A glutamate, charged and flexible, juts from a helix beside a patch of oily side chains. It marks the site this nanobody is modelled to cover on its target, a bacterial DUF4242 domain-containing protein.

The target's sequence: MDRYVVERTLPGAGSLSEQELHDISAKSNEVLAGMDDIAWVESYVTDDKLYCVYEADDPAQIEQHAAEGGFPCDRVSAVRGTISPESGR

The starting nanobody: EVQLVESGGGLVQPGGSLRLSCAASGFDIDYAEMSWVRQAPGKGLEWIGRIIFADITNYNPSLKSLVTISRDNSKNTLYLQMNSLRAEDTATYYCAKAKRPTGRPEYYLRALDYWGQGTTVTVSS

The predicted pose of the binder on its target:
Amino acid sequence: MDRYVVERTLPGAGSLSEQELHDISAKSNEVLAGMDDIAWVESYVTDDKLYCVYEADDPAQIEQHAAEGGFPCDRVSAVRGTISPESGR
Amino acid sequence: EVQLVESGGGLVQPGGSLRLSCAASGFDIDYAEMSWVRQAPGKGLEWIGRIIFADITNYNPSLKSLVTISRDNSKNTLYLQMNSLRAEDTATYYCAKAKRPTGRPEYYLRALDYWGQGTTVTVSS
Repeated sequence: MDRYVVERTLPGAGSLSEQELHDISAKSNEVLAGMDDIAWVESYVTDDKLYCVYEADDPAQIEQHAAEGGFPCDRVSAVRGTISPESGR
Repeated sequence: EVQLVESGGGLVQPGGSLRLSCAASGFDIDYAEMSWVRQAPGKGLEWIGRIIFADITNYNPSLKSLVTISRDNSKNTLYLQMNSLRAEDTATYYCAKAKRPTGRPEYYLRALDYWGQGTTVTVSS
């Protein structure tokens, strides 16, 4: 599996309630339960965007998840590498 | 331009059910935060509920068991299903779109920037 970062424009996402974030997460898990060769790693919720991290064999599966779940899918970017404070030591 | 047109209002007997429609144009309803709001004669606005992306819904706790909000993305249309109607449910019902959504219930009405003309529901014997 390769790693991908997905951008989703969702105005007001940073103001979603704890219950709404739970319900969104549950919806994502429900859709993924019907899919193979894709795993949701985590998502970062910002004021007006979500940045979601997946591992998948094919980015088309990420687009399928978005379509089935009713999530916007603005951009899917393959992770080509990772850097950190440790990388610079 | 954002446009919202409600329909389906009318006269209904107490205990009856009614489904209101809101036809949207100028934006994709799929991901929008949409609300239903009502105003009884001589009263203020009362927020009924909202739907956001992924069909996640929130309702006014006092109305939660009586209403259901849904949408049909292929028709770009929002619905309000109301059951067990009473005379106090007589009101003009509006659909509305948030321009700047909020997760805080006390601000749900204030976030609504685009409104339909309303459709009138009368519950009477």

All structures and binding effects here are computed, and none is measured. Numbering runs sequentially along each chain, not by an antibody scheme.

That glutamate is target E20, which forms a salt bridge with R50 in the binder's CDR2 loop. From the same loop, F53 rests on the oily patch of target L10, L16, I24 and F71, while CDR3 meets target P11 and S15. Each step edits the best design so far, the baseline.

We begin with two binder swaps, N to S at position 58 and K to D at position 99. N58 lies against target E20 and hydrogen-bonds to it, while K99 has no steady partner. Computed binding goes up, and both swaps enter the baseline. The smaller S58 keeps the hydrogen bond, D99 grazes target P11, and binder I52 now reaches E20. The loop may fit better around the glutamate, though either swap could be responsible.

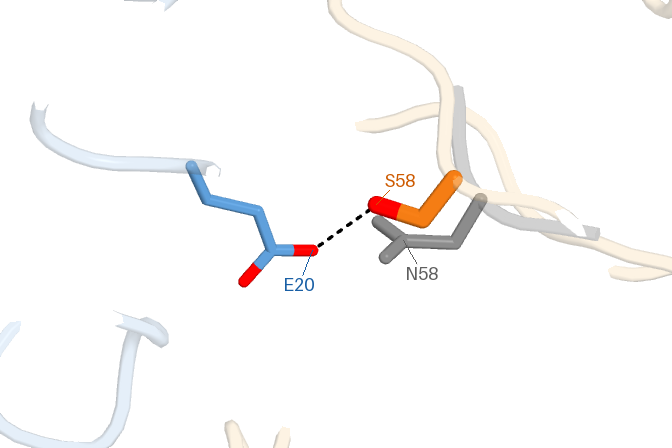
N to S at position 58 beside target E20, with the old side chain gray, the new one orange and the target blue. Each close-up shows one of several predicted models, with close polar atoms joined by dashes; the text goes by what most predictions agree on, which may be fewer bonds.

Next come Y to R at position 31 and A to V at position 54. Y31, in CDR1, covers target G70, F71 and P72; A54 touches F71, and its backbone hydrogen-bonds to target K27 and G70. Predicted binding is far weaker. R31 retains only P72, and V54 touches its neighbors without either hydrogen bond. Branched valine may hold the backbone too far away, and losing the aromatic ring could add to the cost.

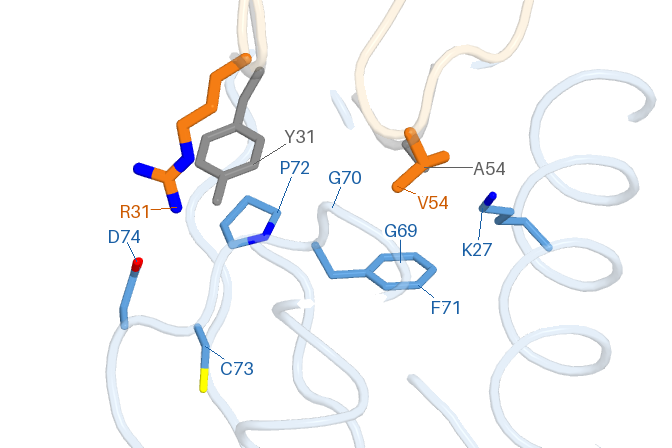
The swaps to R31 and V54, with target K27, G70, F71 and P72.

In CDR3, the next step changes R to K at position 100 and G to F at position 103. R100 makes a salt bridge with target D48, and G103 shares a backbone hydrogen bond with target S15. The design ranks lower. Lysine, shorter than arginine, hardly reaches D48, and F103 leans on S15 without the bond. Either lost polar link could matter.

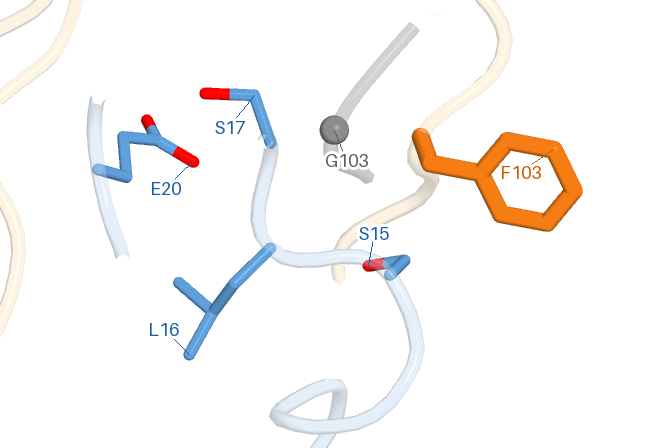
G to F at position 103, near target S15, L16 and E20.

What about F to L at position 53 with Y to L at position 107? F53 spans the oily patch, whereas Y107 makes no lasting target contact. The pair is expected to reduce affinity. L53 misses target L16, binder I56 loses target I24, and binder S58 loses its bond to target E20. Leucine may be too small for the patch, although position 107 could act indirectly.

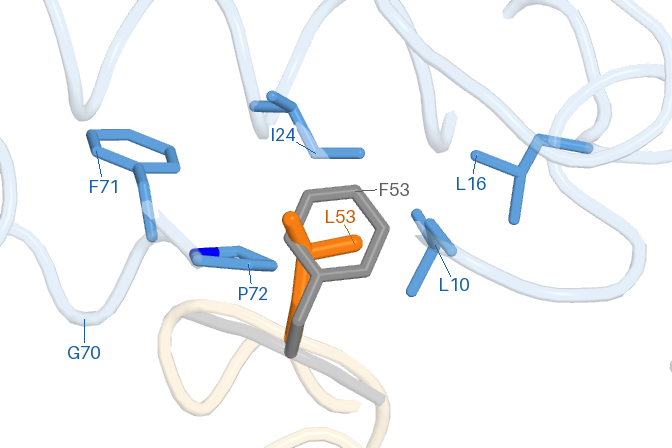
F to L at position 53, among target L10, L16, I24 and F71.

Another step pairs I to N at position 56 with G to I at position 103. I56 sits against target D23 and I24, and G103 bonds to the backbone of target S15. Computed binding goes down sharply. The nanobody can no longer be placed reliably, so there are no contacts to explain the drop.

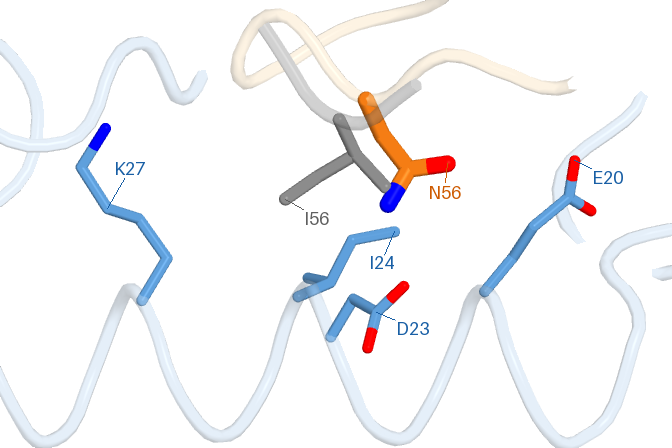
I to N at position 56, with target E20, D23, I24 and K27.

Two small additions follow: F to Y at position 53, on the oily patch, and G to A at position 103, opposite target S15. Together they are predicted to weaken binding. Yet Y53 keeps all four patch contacts and A103 keeps the backbone bond, so the contacts offer no explanation. One possibility is that tyrosine's hydroxyl is costly to bury in nonpolar surroundings.

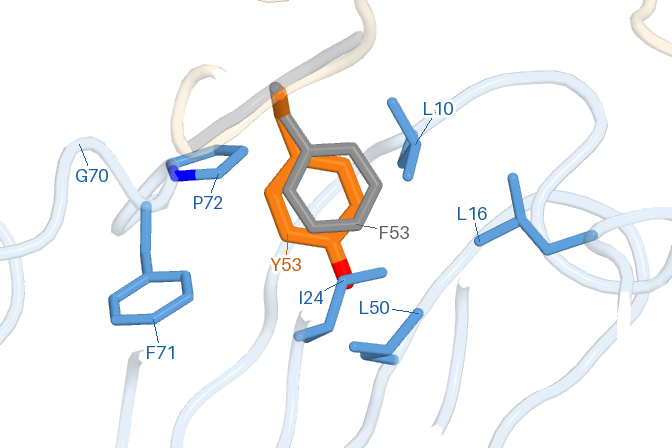
F to Y at position 53, with target L10, L16, I24 and F71.

Now a single swap, F to I at position 53, replaces the ring that touches target L10, L16, I24 and F71. The variant ranks lower. I53 picks up target P72 but, like leucine, misses L16, suggesting that reach matters here as well as hydrophobicity.

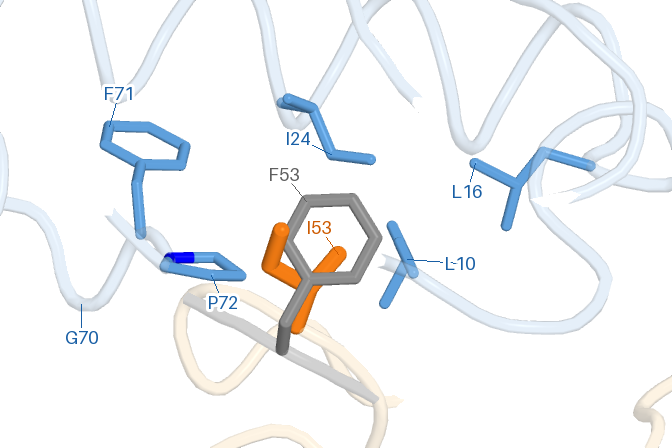
F to I at position 53, near target L16, I24, F71 and P72.

The next step repeats F to I at position 53 and adds P to A at position 101, where proline rests on target P11 and G12. Predicted binding is about unchanged, and the baseline stays. A101 touches the target L16 that I53 misses and forms a backbone hydrogen bond with P11. Unlike proline, alanine has a backbone NH to donate, which may be how it offsets the cost of isoleucine.

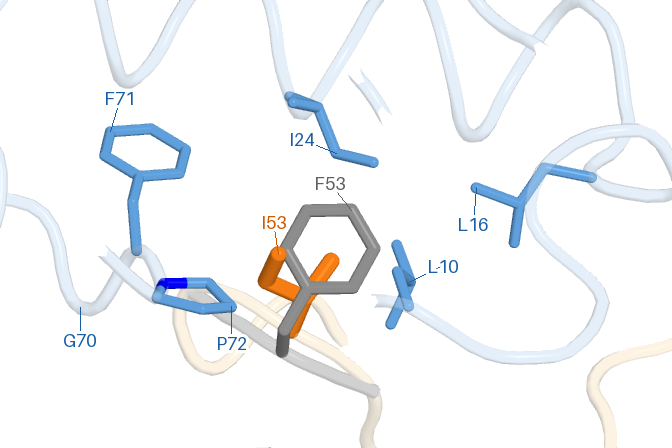
F to I at position 53, with target L10, L16, I24 and F71.

Then comes I to T at position 52, alone. I52 lies against target E20. This swap is expected to reduce affinity greatly, and no dependable binding arrangement emerges. Isoleucine may support the shape of CDR2 in a way that smaller, polar threonine cannot, but the contacts cannot confirm this.

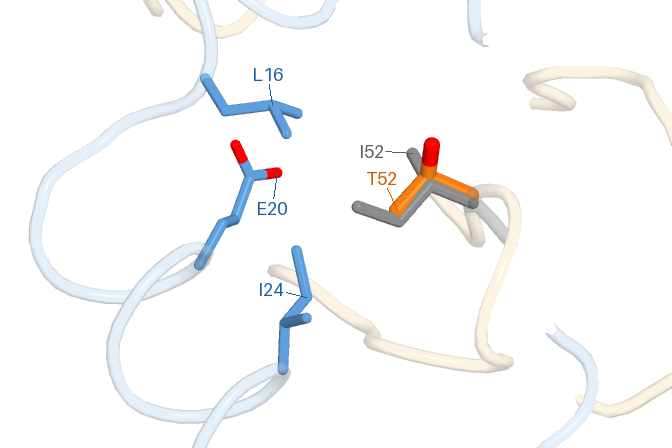
I to T at position 52, overlaid on the earlier design's pose, near target L16, E20 and I24.

F to I at position 53 returns on the oily patch, now with S to D at position 58, where serine hydrogen-bonds to target E20. The design ranks far lower. The nanobody docks differently, with I53 against target I24, K27 and F71, and D58 against target P11. The loss exceeds that from isoleucine alone, plausibly because aspartate and E20 repel each other.

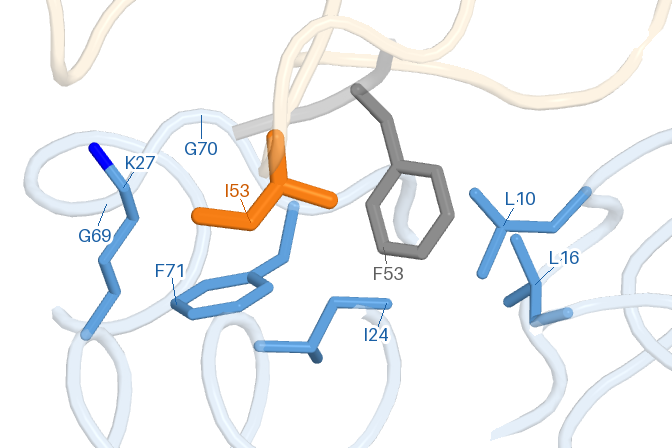
F to I at position 53, with target I24, K27 and F71.

Back in CDR3, R to S at position 100 and G to I at position 103 replace the partners of target D48 and S15, respectively. Computed binding goes down. S100 finds no stable contact, and I103 only brushes S15. The missing salt bridge and the missing backbone bond are both plausible causes.

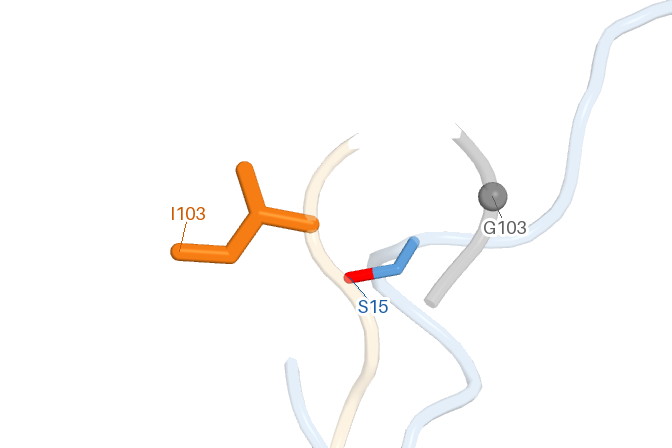
G to I at position 103 beside target S15, with the old binder overlaid on the new pose.

Another step combines T to I at position 102 with G to Y at position 103. T102 skims target S15, to which G103 is hydrogen-bonded. Predicted binding is weaker. I102 stays peripheral, while Y103 gives up the bond and spreads over target S15, L16 and E20. More contact need not help: glycine may permit a loop shape that larger residues strain.

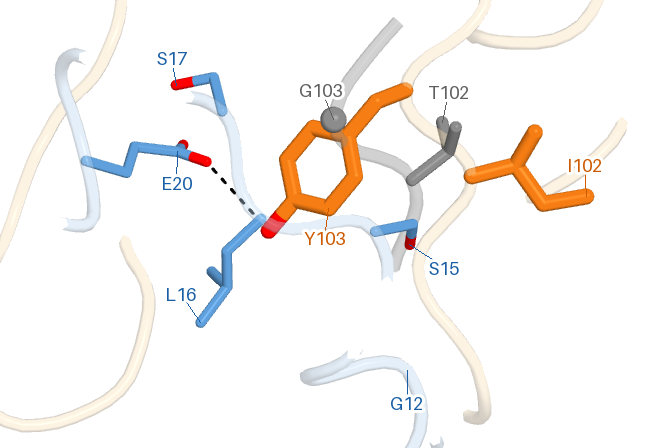
The swaps to I102 and Y103, near target S15, L16 and E20.

Next are P to A at position 101 and T to V at position 102. The proline lies on target P11 and G12, and the threonine just reaches target S15. The pair is predicted to strengthen binding, and both join the baseline. A101 bonds to the backbone of P11, binder R100 also settles against P11, and V102 still only skims S15. Alanine's earlier rescue of I53 makes it the likelier contributor, though valine is not tested separately.

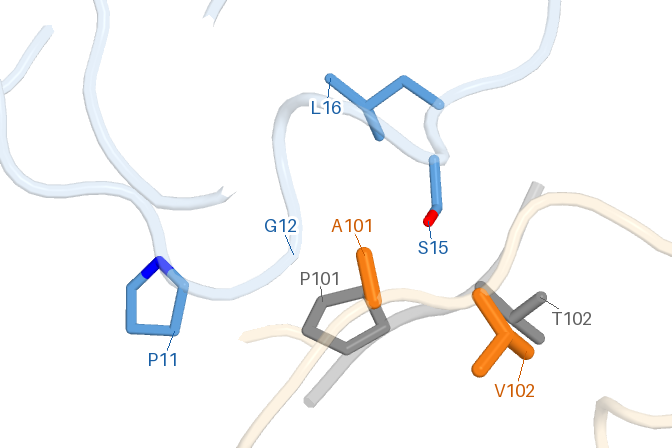
The swaps to A101 and V102, with target P11, G12, S15 and L16.

On this baseline come Y to V at position 31 and R to N at position 50. Y31 covers target G70, F71 and P72, and R50 pairs with the charge of target E20. The result ranks lower. V31 retains only P72, neutral N50 scarcely reaches E20, and binder I52 and S58 lose E20 too. Both replacements may simply be too short, and asparagine cannot form a salt bridge.

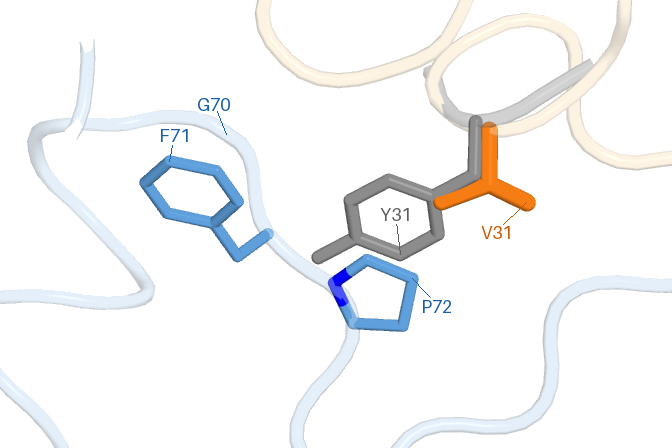
Y to V at position 31, facing target G70, F71 and P72.

F to I at position 53 is now paired with A to L at position 101. F53 covers the oily patch plus target P72, while A101 bonds to target P11 and touches G12. Computed binding holds about level, so neither swap is kept. L101 preserves the backbone bond and reaches target L10 and L16, perhaps making up for I53's loss of L16.

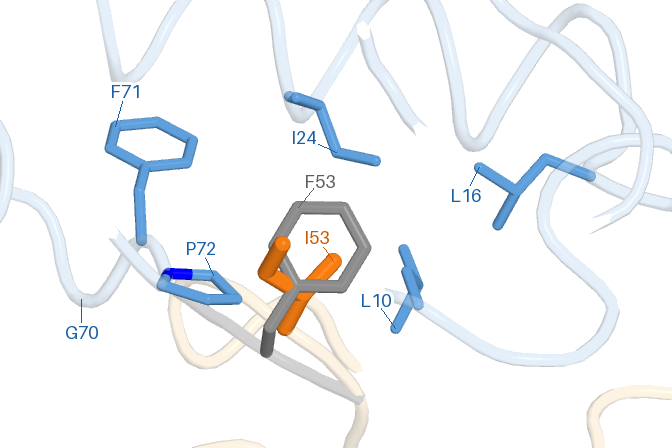
F to I at position 53, among target L10, L16, I24, F71 and P72.

A to H at position 101 changes only the alanine lying against target P11 and G12. It is expected to enhance affinity and is carried forward. H101 keeps those contacts, extends to target S15 and L16, and hydrogen-bonds to target E20. Meanwhile, binder I52 and S58 let go of E20, and binder G103 loses its bond to S15. A ring that can both pack and hydrogen-bond seems to suit this boundary between oily and charged surface well enough to outweigh those losses.

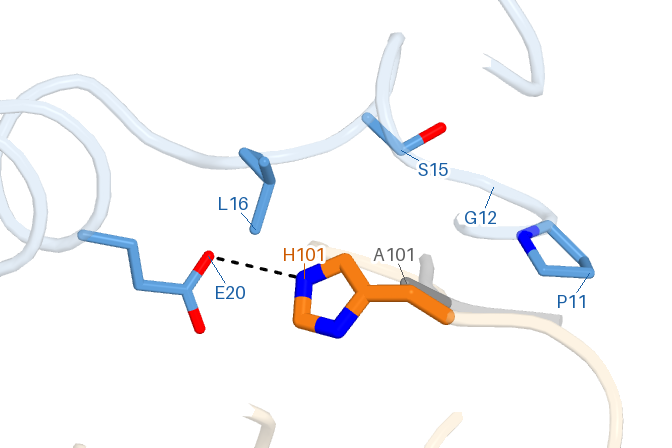
A to H at position 101, with target P11, G12, S15, L16 and E20.

That design is the best overall. It carries S58, D99, H101 and V102, and its predicted binding is far stronger than the starting nanobody's, with a confidently modelled interface.

Its sequence: EVQLVESGGGLVQPGGSLRLSCAASGFDIDYAEMSWVRQAPGKGLEWIGRIIFADITSYNPSLKSLVTISRDNSKNTLYLQMNSLRAEDTATYYCAKADRHVGRPEYYLRALDYWGQGTTVTVSS

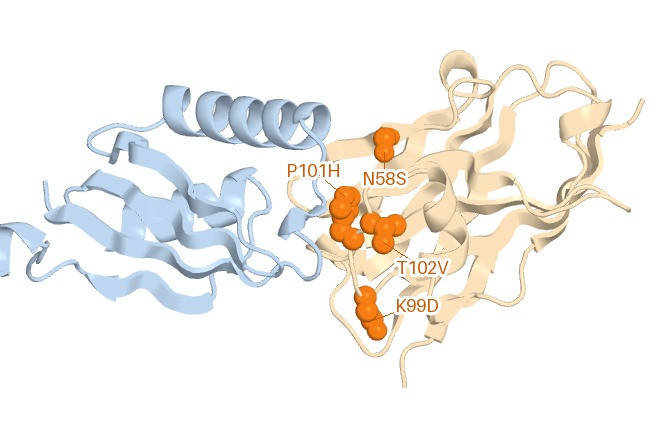
The final complex, with the target pale blue, the binder pale orange and side chains that differ from the start as orange spheres.

What does this target want? The predictions favor a binder that covers the whole oily patch, including target L16, and phenylalanine at position 53 fares best among the residues tried. Around it, they favor keeping the binder's aromatic Y31, small A54 and hydrophobic I56, although these change only in paired swaps. Binder I52 seems worth keeping even without a final target contact. Arginines at binder positions 50 and 100 answer target E20 and D48. Position 101 does best with a backbone free to bond to target P11 and a histidine ring that reaches both L16 and E20.

The predictions disfavor threonine at binder position 52, an acid at 58 near the target's glutamate, and a smaller side chain at 53 without compensation. Every design that replaces binder G103 also ranks lower, always alongside another swap, so glycine remains the cautious choice there.